# Design review: a nanobody against a MazZ domain protein

The target is the dATP/dGTP diphosphohydrolase MazZ domain-containing protein from Gammaproteobacteria.

Target sequence: MMREDTYPGLEADDFGGMTPIGNTIRDAWAFGLLPEGETCGGWTLRALQRVHEQVVAVWEDCEYDTARLPAEWRAAHERIHMAAIARALELGWKPEERELPPVPKPGGRD

Starting nanobody, numbered sequentially along the chain: DVQLVESGGGSVQAGGSLRLSCAASGRTFPNVVIAWFRQAPGKEREFVVAIADGIGTTSYADSVKGRFTISVDNAKDTVYLQMNSLKPEDTAVYYCAALKLLGRGGLFERYWGLGTQVTVSS

Co-folded model of the target and the binder:
């Protein structure tokens, strides 16, 4: 019998869930696939994979274009992810340090 | 595309105040996180404050709480950082950043201004 790995929950995940699983959970909140605030602590990775598949199906249906989401879901998605980003920054999350801020775009446009 | 222009930097004596501005252009602002970062010579860039535009949520680094206040212009295209009770350790180049959500979980575009120098002398 193999033990299944489990997810420690959003609050225990890096920077409040700035990870692929954390982002999936937040999309699931926005799309009504999970109740908002569900951190999925103790859930198996298999159960989270099923949530991920549901989230991907929503994105595929709108061709990965947020403007095609139902307005209520688009508004929730924006609110949920903006709050997560602001909190993550406070916790010390660094948005992709590999790329330094570029000089103005070629031709001087900004 | 989001274009960010900082202004309001300068030199001030310890205990003084400055107000930084970050003017954003080229788009509507309702789905972006605006943040200020700062970098002193020889140090890593560090978080100062963030605001999630449209929902009003703010987060401050512990080192600036109670001294710095972020606010949004009524037009929502300009963000201000009011810096009071400035200390020499606040000396840095201050960068405005915008993190614009693109879509599928956590995908975002990152935009940076060119920075504005703040110098606080003893």
């Amino acid at each position: 019998m193999m033990r299944e790995d489990t997810y420690p929950g959003l609050e225990a995940d890096d920077f409040g869930g700035m990870t692929p699983i954390g982002n999936t959970i937040r999309d699931a909140w926005a799309f009504g696939l999970l109740p908002e605030g569900e951190t999925c602590g103790g859930w198996t990775l298999r159960a989270l994979q099923r949530v991920h598949e549901q989230v991907v199906a929503v994105w595929e249906d709108c061709e990965y274009d947020t403007a095609r989401l139902p307005a209520e879901w688009r508004a929730a998605h924006e609110r949920i992810h903006m709050a997560a980003i602001a909190r993550a920054l406070e916790l010390g999350w660094k948005p992709e340090e590999r790329e330094l801020p570029p000089v103005p775009k070629p031709g001087g446009r900004d | 595309d989001v274009q960010l222009v900082e202004s309001g930097g300068g030199s001030v004596q310890a205990g003084g105040s400055l107000r930084l501005s970050c003017a954003a252009s080229g788009r509507t602002f309702p789905n972006v996180v605006i943040a200020w970062f700062r970098q002193a010579p020889g140090k890593e860039r560090e978080f100062v404050v963030a605001i999630a535009d449209g929902i009003g949520t703010t987060s401050y680094a512990d080192s600036v709480k109670g001294r710095f206040t972020i606010s949004v212009d009524n037009a929502k295209d300009t963000v201000y950082l009011q810096m009071n009770s400035l200390k020499p350790e606040d000396t840095a180049v201050y960068y405005c950043a915008a993190l614009k959500l693109l879509g599928r979980g956590g995908l975002f575009e990152r935009y940076w201004g060119l920075g504005t120098q703040v110098t606080v002398s003893s």

All structures and binding changes here are computed predictions, not laboratory measurements.

## 1. P30D and F108K

With P30D and F108K in place, predicted binding is weaker than for the parent sequence, here the starting nanobody. In CDR3, F108 rests against target W93 and P95, whereas K108 finds no lasting partner. In CDR1, D30 gives up only a faint contact with target M82. Losing the aromatic ring is the likelier cause, though neither replacement is tested alone.

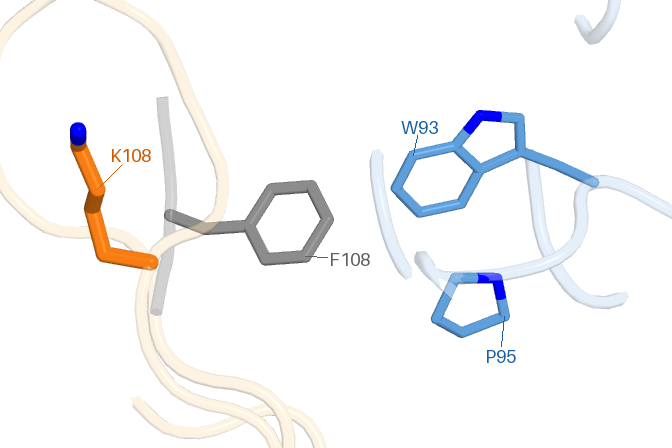
F108K beside target W93 and P95, with the old side chain gray, the new one orange and target residues blue. Dashes in these pictures mark polar contacts in a single prediction; only those that persist from model to model count as bonds in the text.

## 2. L99D and G105A

L99D with G105A is predicted to be detrimental to binding. Binder L99 lies against target I85, W93 and P95, but aspartate only grazes P95. The backbone at binder position 105 keeps its hydrogen bond to target N23 and loses the one to D27, and the whole binder shifts. A charge probably suits the hydrophobic patch poorly, although either replacement could contribute.

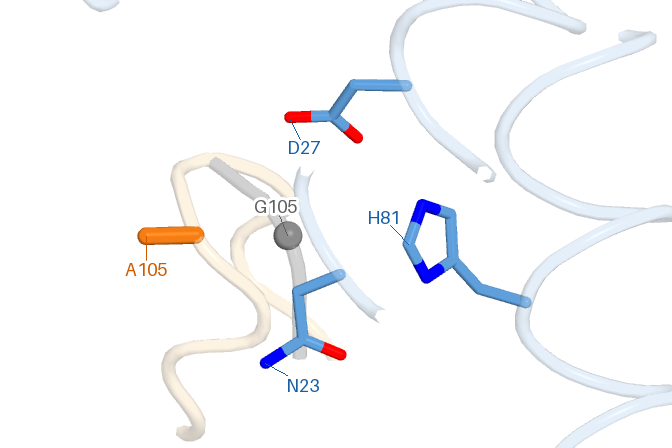
G105A with target N23, D27 and H81.

## 3. L102D

The L102D variant has weaker computed binding than the parent sequence. Both side chains merely brush target T66, so direct contacts do not explain this. Binder L99 loses target I85, and binder G103 loses its backbone hydrogen bond to target H77, suggesting a disturbed CDR3 loop.

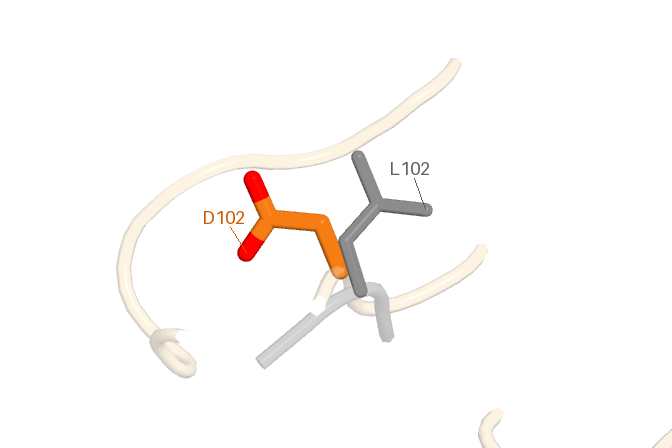
L102D, with no target residue near enough to draw.

## 4. T57I

Once T57I is made, the modelled interaction is strengthened. In CDR2, T57 has no consistent contact, while isoleucine reaches A83 on a target helix. This nonpolar contact apparently outweighs the loss of packing by binder A50 and A52 and of the hydrogen bond from binder S59 to target E90. T57I joins the parent sequence.

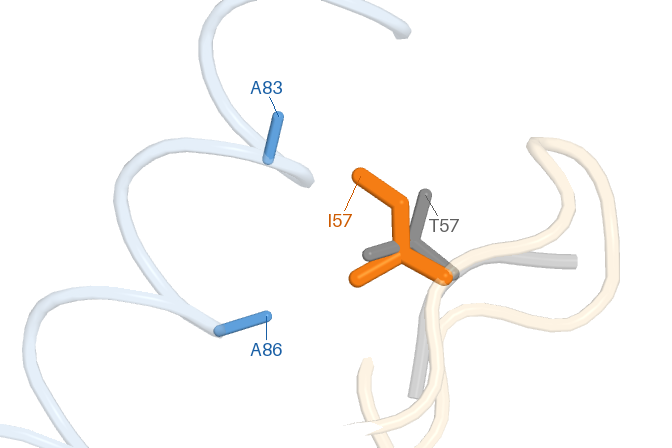
T57I with target A83 and A86.

## 5. R110Y

Relative to the parent sequence, R110Y is predicted to give a roughly equivalent binder. R110 lies along target P95 and E96 and hydrogen-bonds to the latter's backbone. Tyrosine retains only the proline contact, but a new backbone hydrogen bond between binder R45 and target K94 may compensate. The parent sequence keeps R110.

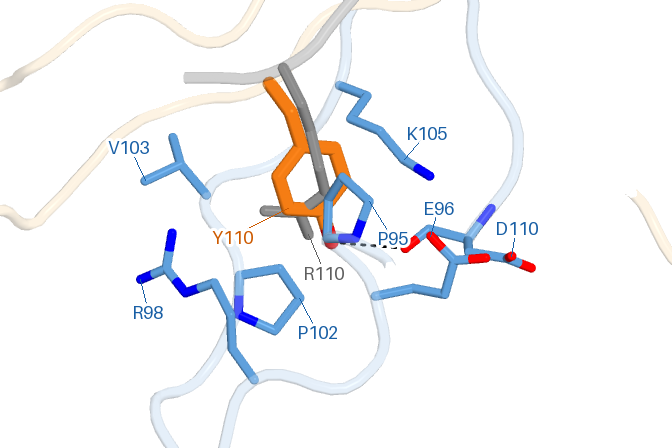
R110Y with target residues including P95, E96 and R98.

## 6. R104L and F108W

With R104L and F108W in place, binding is expected to be weaker. Binder position 104 still meets target W59 and Y64. W108 keeps target W93 and P95 but lacks the contact F108 has with target I85. The larger ring may fit less well, though this pair cannot establish that.

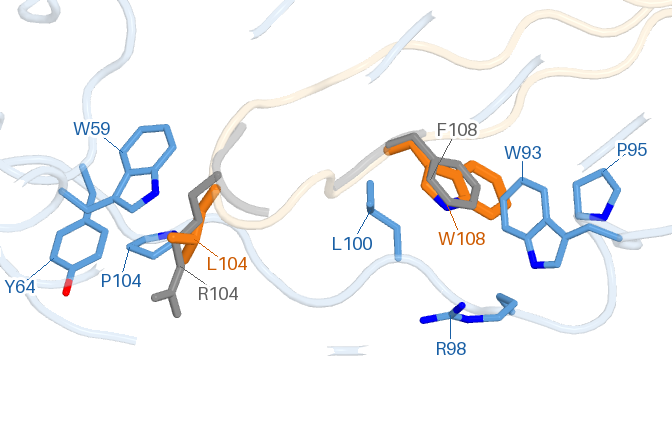
R104L and F108W with target residues including W59, Y64, W93 and P95.

## 7. N31Y and G103N

N31Y with G103N is likely detrimental to binding, by prediction. Binder Y31 firms up a faint contact with target E78, while N103, like the glycine before it, only skims the region around target T66. These contacts leave the decline unexplained, though the loop may need glycine's backbone freedom.

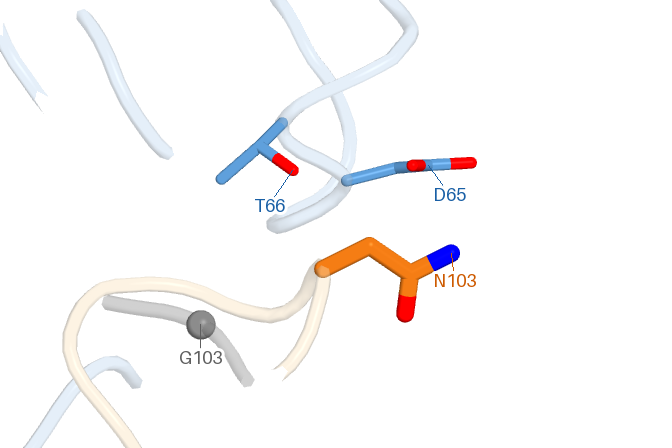
G103N near target D65 and T66, with the old binder laid onto the new pose.

## 8. R104L

For R104L alone, computed binding is on par with that of the parent sequence, which stays unchanged. Leucine contacts target W59 and Y64 as arginine does, suggesting that these rings need a hydrocarbon surface more than a charge. This also points to F108W as the liability in trial 6.

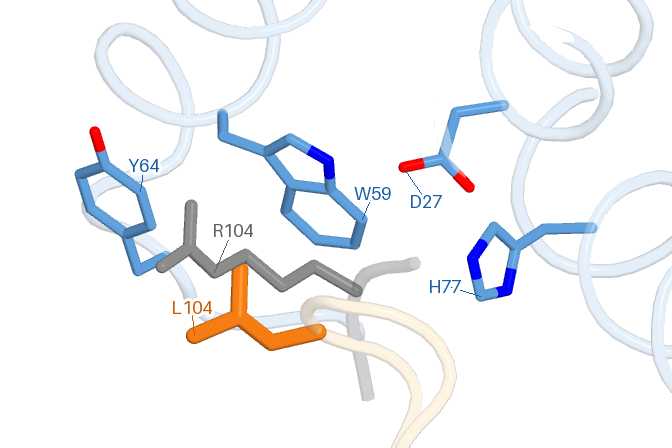
R104L with target D27, W59, Y64 and H77.

## 9. G103Y and R104Y

Once G103Y and R104Y are made, the predicted interaction is undermined. Binder Y103 presses against target W59, Y64 and T66, where glycine makes little contact. Binder Y104 keeps arginine's partners and adds target P104. The extra contact does not pay off, and as in trial 7, removing binder G103 may be the cost.

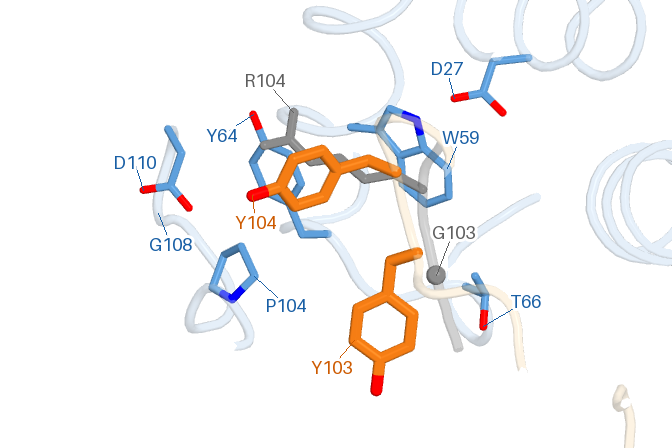
G103Y and R104Y with target residues including W59, Y64, T66 and P104.

## 10. G106T

With G106T, the binder is predicted to hold the target more tightly. Glycine only grazes target H77 and H81, whereas threonine hydrogen-bonds to target D27 and H77 and sits against H81. Its hydroxyl and methyl groups plausibly suit this partly polar site. Binder G103 also gains backbone hydrogen bonding to target T66, while binder G105 loses its bond to target N23. G106T is carried forward.

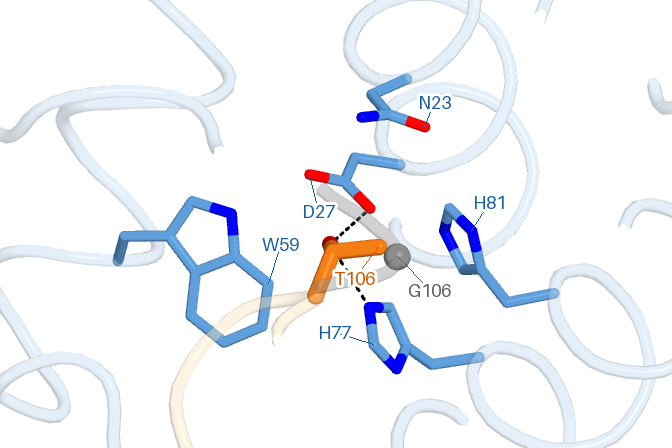
G106T with target N23, D27, W59, H77 and H81.

## 11. L101A

Relative to the parent sequence, L101A makes a poorer predicted binder. Leucine spans target E78, H81 and M82 along a helix, but alanine reaches only H81. A methyl group seems too short to cover this surface.

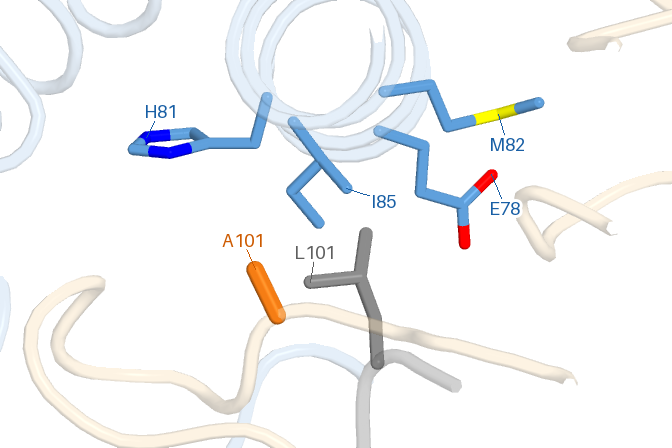
L101A with target E78, H81, M82 and I85.

## 12. G105T and R110V

With G105T and R110V in place, modelled binding is weaker. Binder T105 trades glycine's backbone hydrogen bond with target Y64 for packing against target W59 and Y64. V110 still touches target P95 but loses arginine's hydrogen bond there and its contacts with target E96 and E97. Binder T106 also loses its bond to target H77. Lost hydrogen bonding is a plausible cause, but neither replacement is isolated.

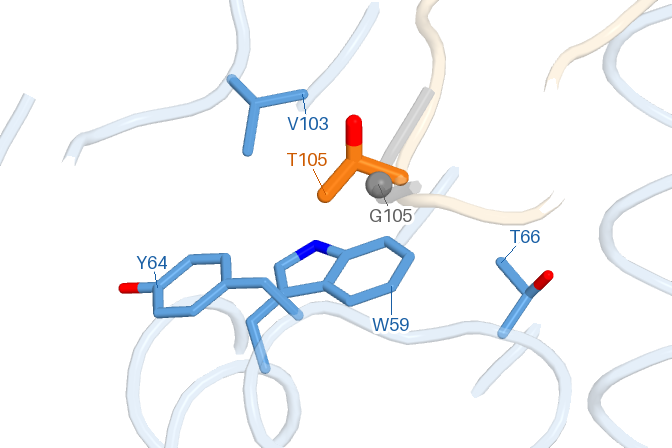
G105T with target W59, Y64, T66 and V103.

## 13. T106S and L107Q

T106S with L107Q is expected to harm binding. Serine contacts target N23, giving up threonine's hydrogen bonds to target D27 and H77 and its packing against H81. Binder position 107 has no stable contact either way. Threonine's methyl may help orient its hydroxyl, though L107Q could also disturb the loop.

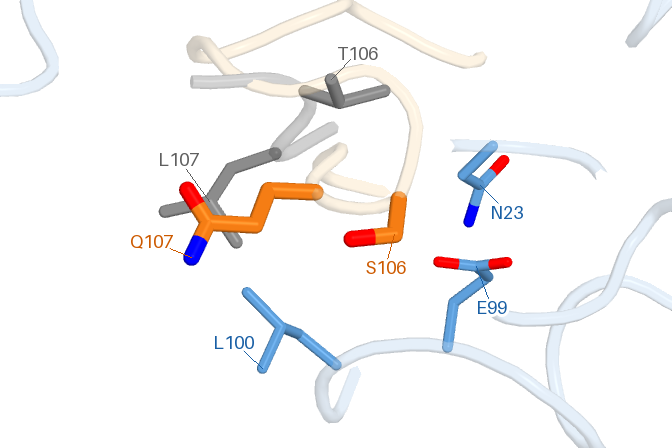
T106S and L107Q with target N23, E99 and L100, the old binder laid onto the new pose.

## 14. L99F and F108Y

The variant carrying L99F and F108Y is computed to bind about as well as the parent sequence, and is not adopted. Binder F99 keeps target I85 and W93 and exchanges P95 for L89. Binder Y108 also keeps target I85 and W93, but loses target L100 and P101. The hydrophobic patch stays covered, which may explain the tolerance.

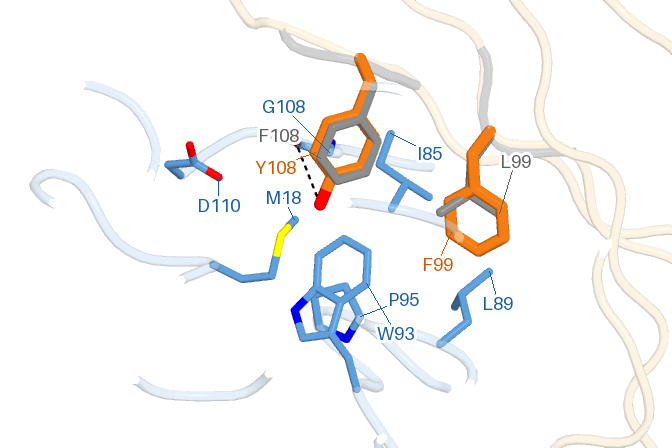
L99F and F108Y with target residues including I85, L89, W93 and P95.

## 15. F108Y and R110L

Once F108Y and R110L are made, the predicted interaction is strengthened, and both enter the parent sequence. Y108 keeps target W93 and gains P95 while leaving target I85, L100 and P101. L110 retains target P95 and E96 without arginine's hydrogen bond or its contact with target E97. The contacts do not readily explain the gain. Nonpolar cover around the proline may help, but neither replacement can take sole credit.

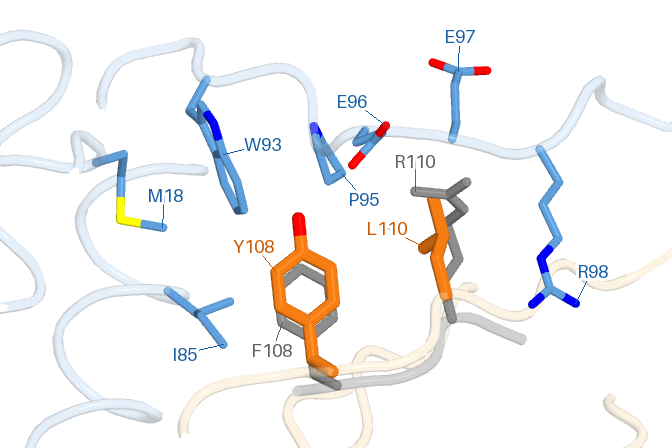
F108Y and R110L with target residues including W93, P95, E96 and E97.

## 16. V32L and L99F

With V32L and L99F, the binder is predicted to hold the target more loosely. Binder position 32 only brushes target M82 in either form, and F99 adds target L89 to leucine's partners. However, binder N31 loses target E78 and binder V33 loses target A86. The larger L32 may displace these CDR1 neighbours, although a cost from L99F remains possible.

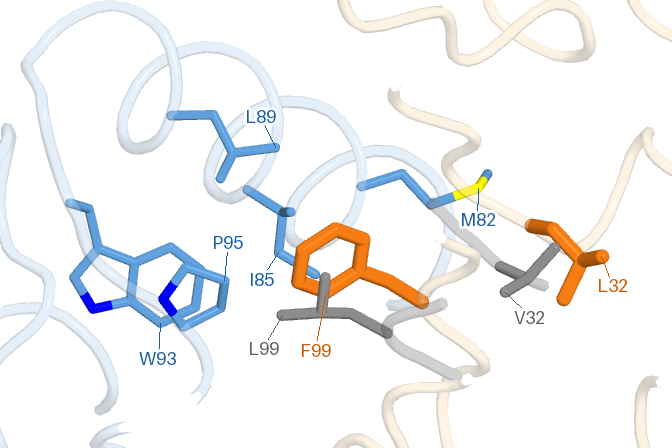
V32L and L99F with target M82, I85, L89, W93 and P95.

## 17. L101F

Relative to the parent sequence, L101F makes a far poorer predicted binder. Leucine sits against target E78 and M82, while phenylalanine leaves both for target H77, H81 and I85. Taken with L101A, this suggests a site matched to leucine's size and shape.

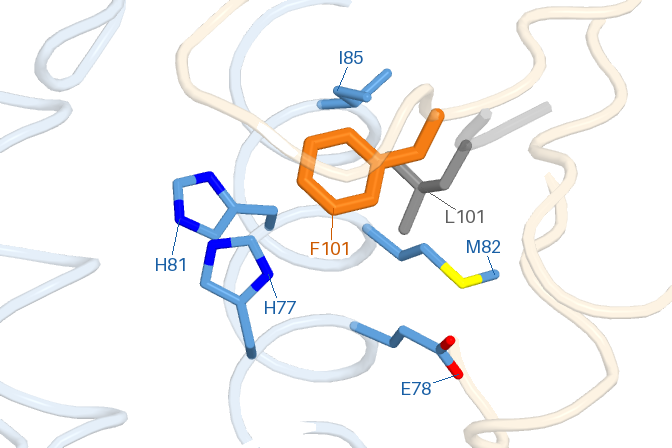
L101F with target H77, E78, H81, M82 and I85.

## The best design

The best design comes from trial 15 and carries T57I, G106T, F108Y and R110L. Its predicted binding is far stronger than that of the starting nanobody, and its interface is modelled with confidence.

Final sequence: DVQLVESGGGSVQAGGSLRLSCAASGRTFPNVVIAWFRQAPGKEREFVVAIADGIGITSYADSVKGRFTISVDNAKDTVYLQMNSLKPEDTAVYYCAALKLLGRGTLYELYWGLGTQVTVSS

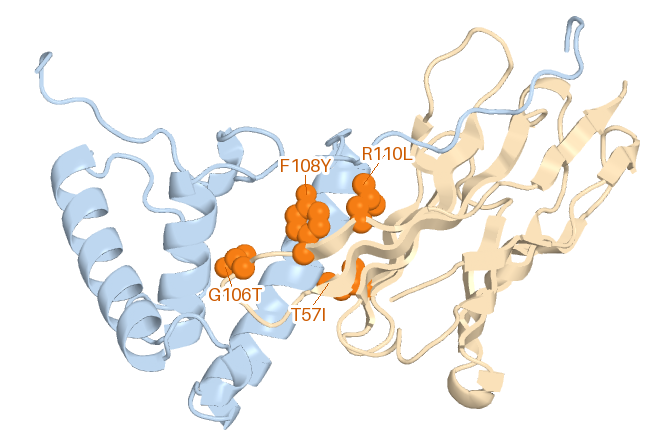
The final complex, with the target pale blue, the binder pale orange and the changed side chains as orange spheres.

## What this target wants from a binder

The predictions favor hydrophobic cover along the target helix from E78 to E90, supplied by binder V33, F47, I55, I57, L99 and L101. Isoleucine is preferred to threonine at binder position 57, and leucine to both alanine and phenylalanine at 101. Around target W93 and P95, the favored pairing is binder Y108 with L110, while binder E44 forms a salt bridge with target K94.

Near target D27 and H77, the predictions favor a small hydrogen-bonding side chain, threonine, at binder position 106. They also favor keeping binder G103 and G105, whose backbones pair with target T66 and Y64, although these glycines are only replaced alongside other residues. Binder position 104 tolerates leucine as well as arginine.

On the binder, the predictions argue against aspartate at 102 and, less firmly because the evidence comes from pairs, against aspartate at 99 and lysine or tryptophan at 108. Bulk that adds contacts does not reliably improve predicted binding.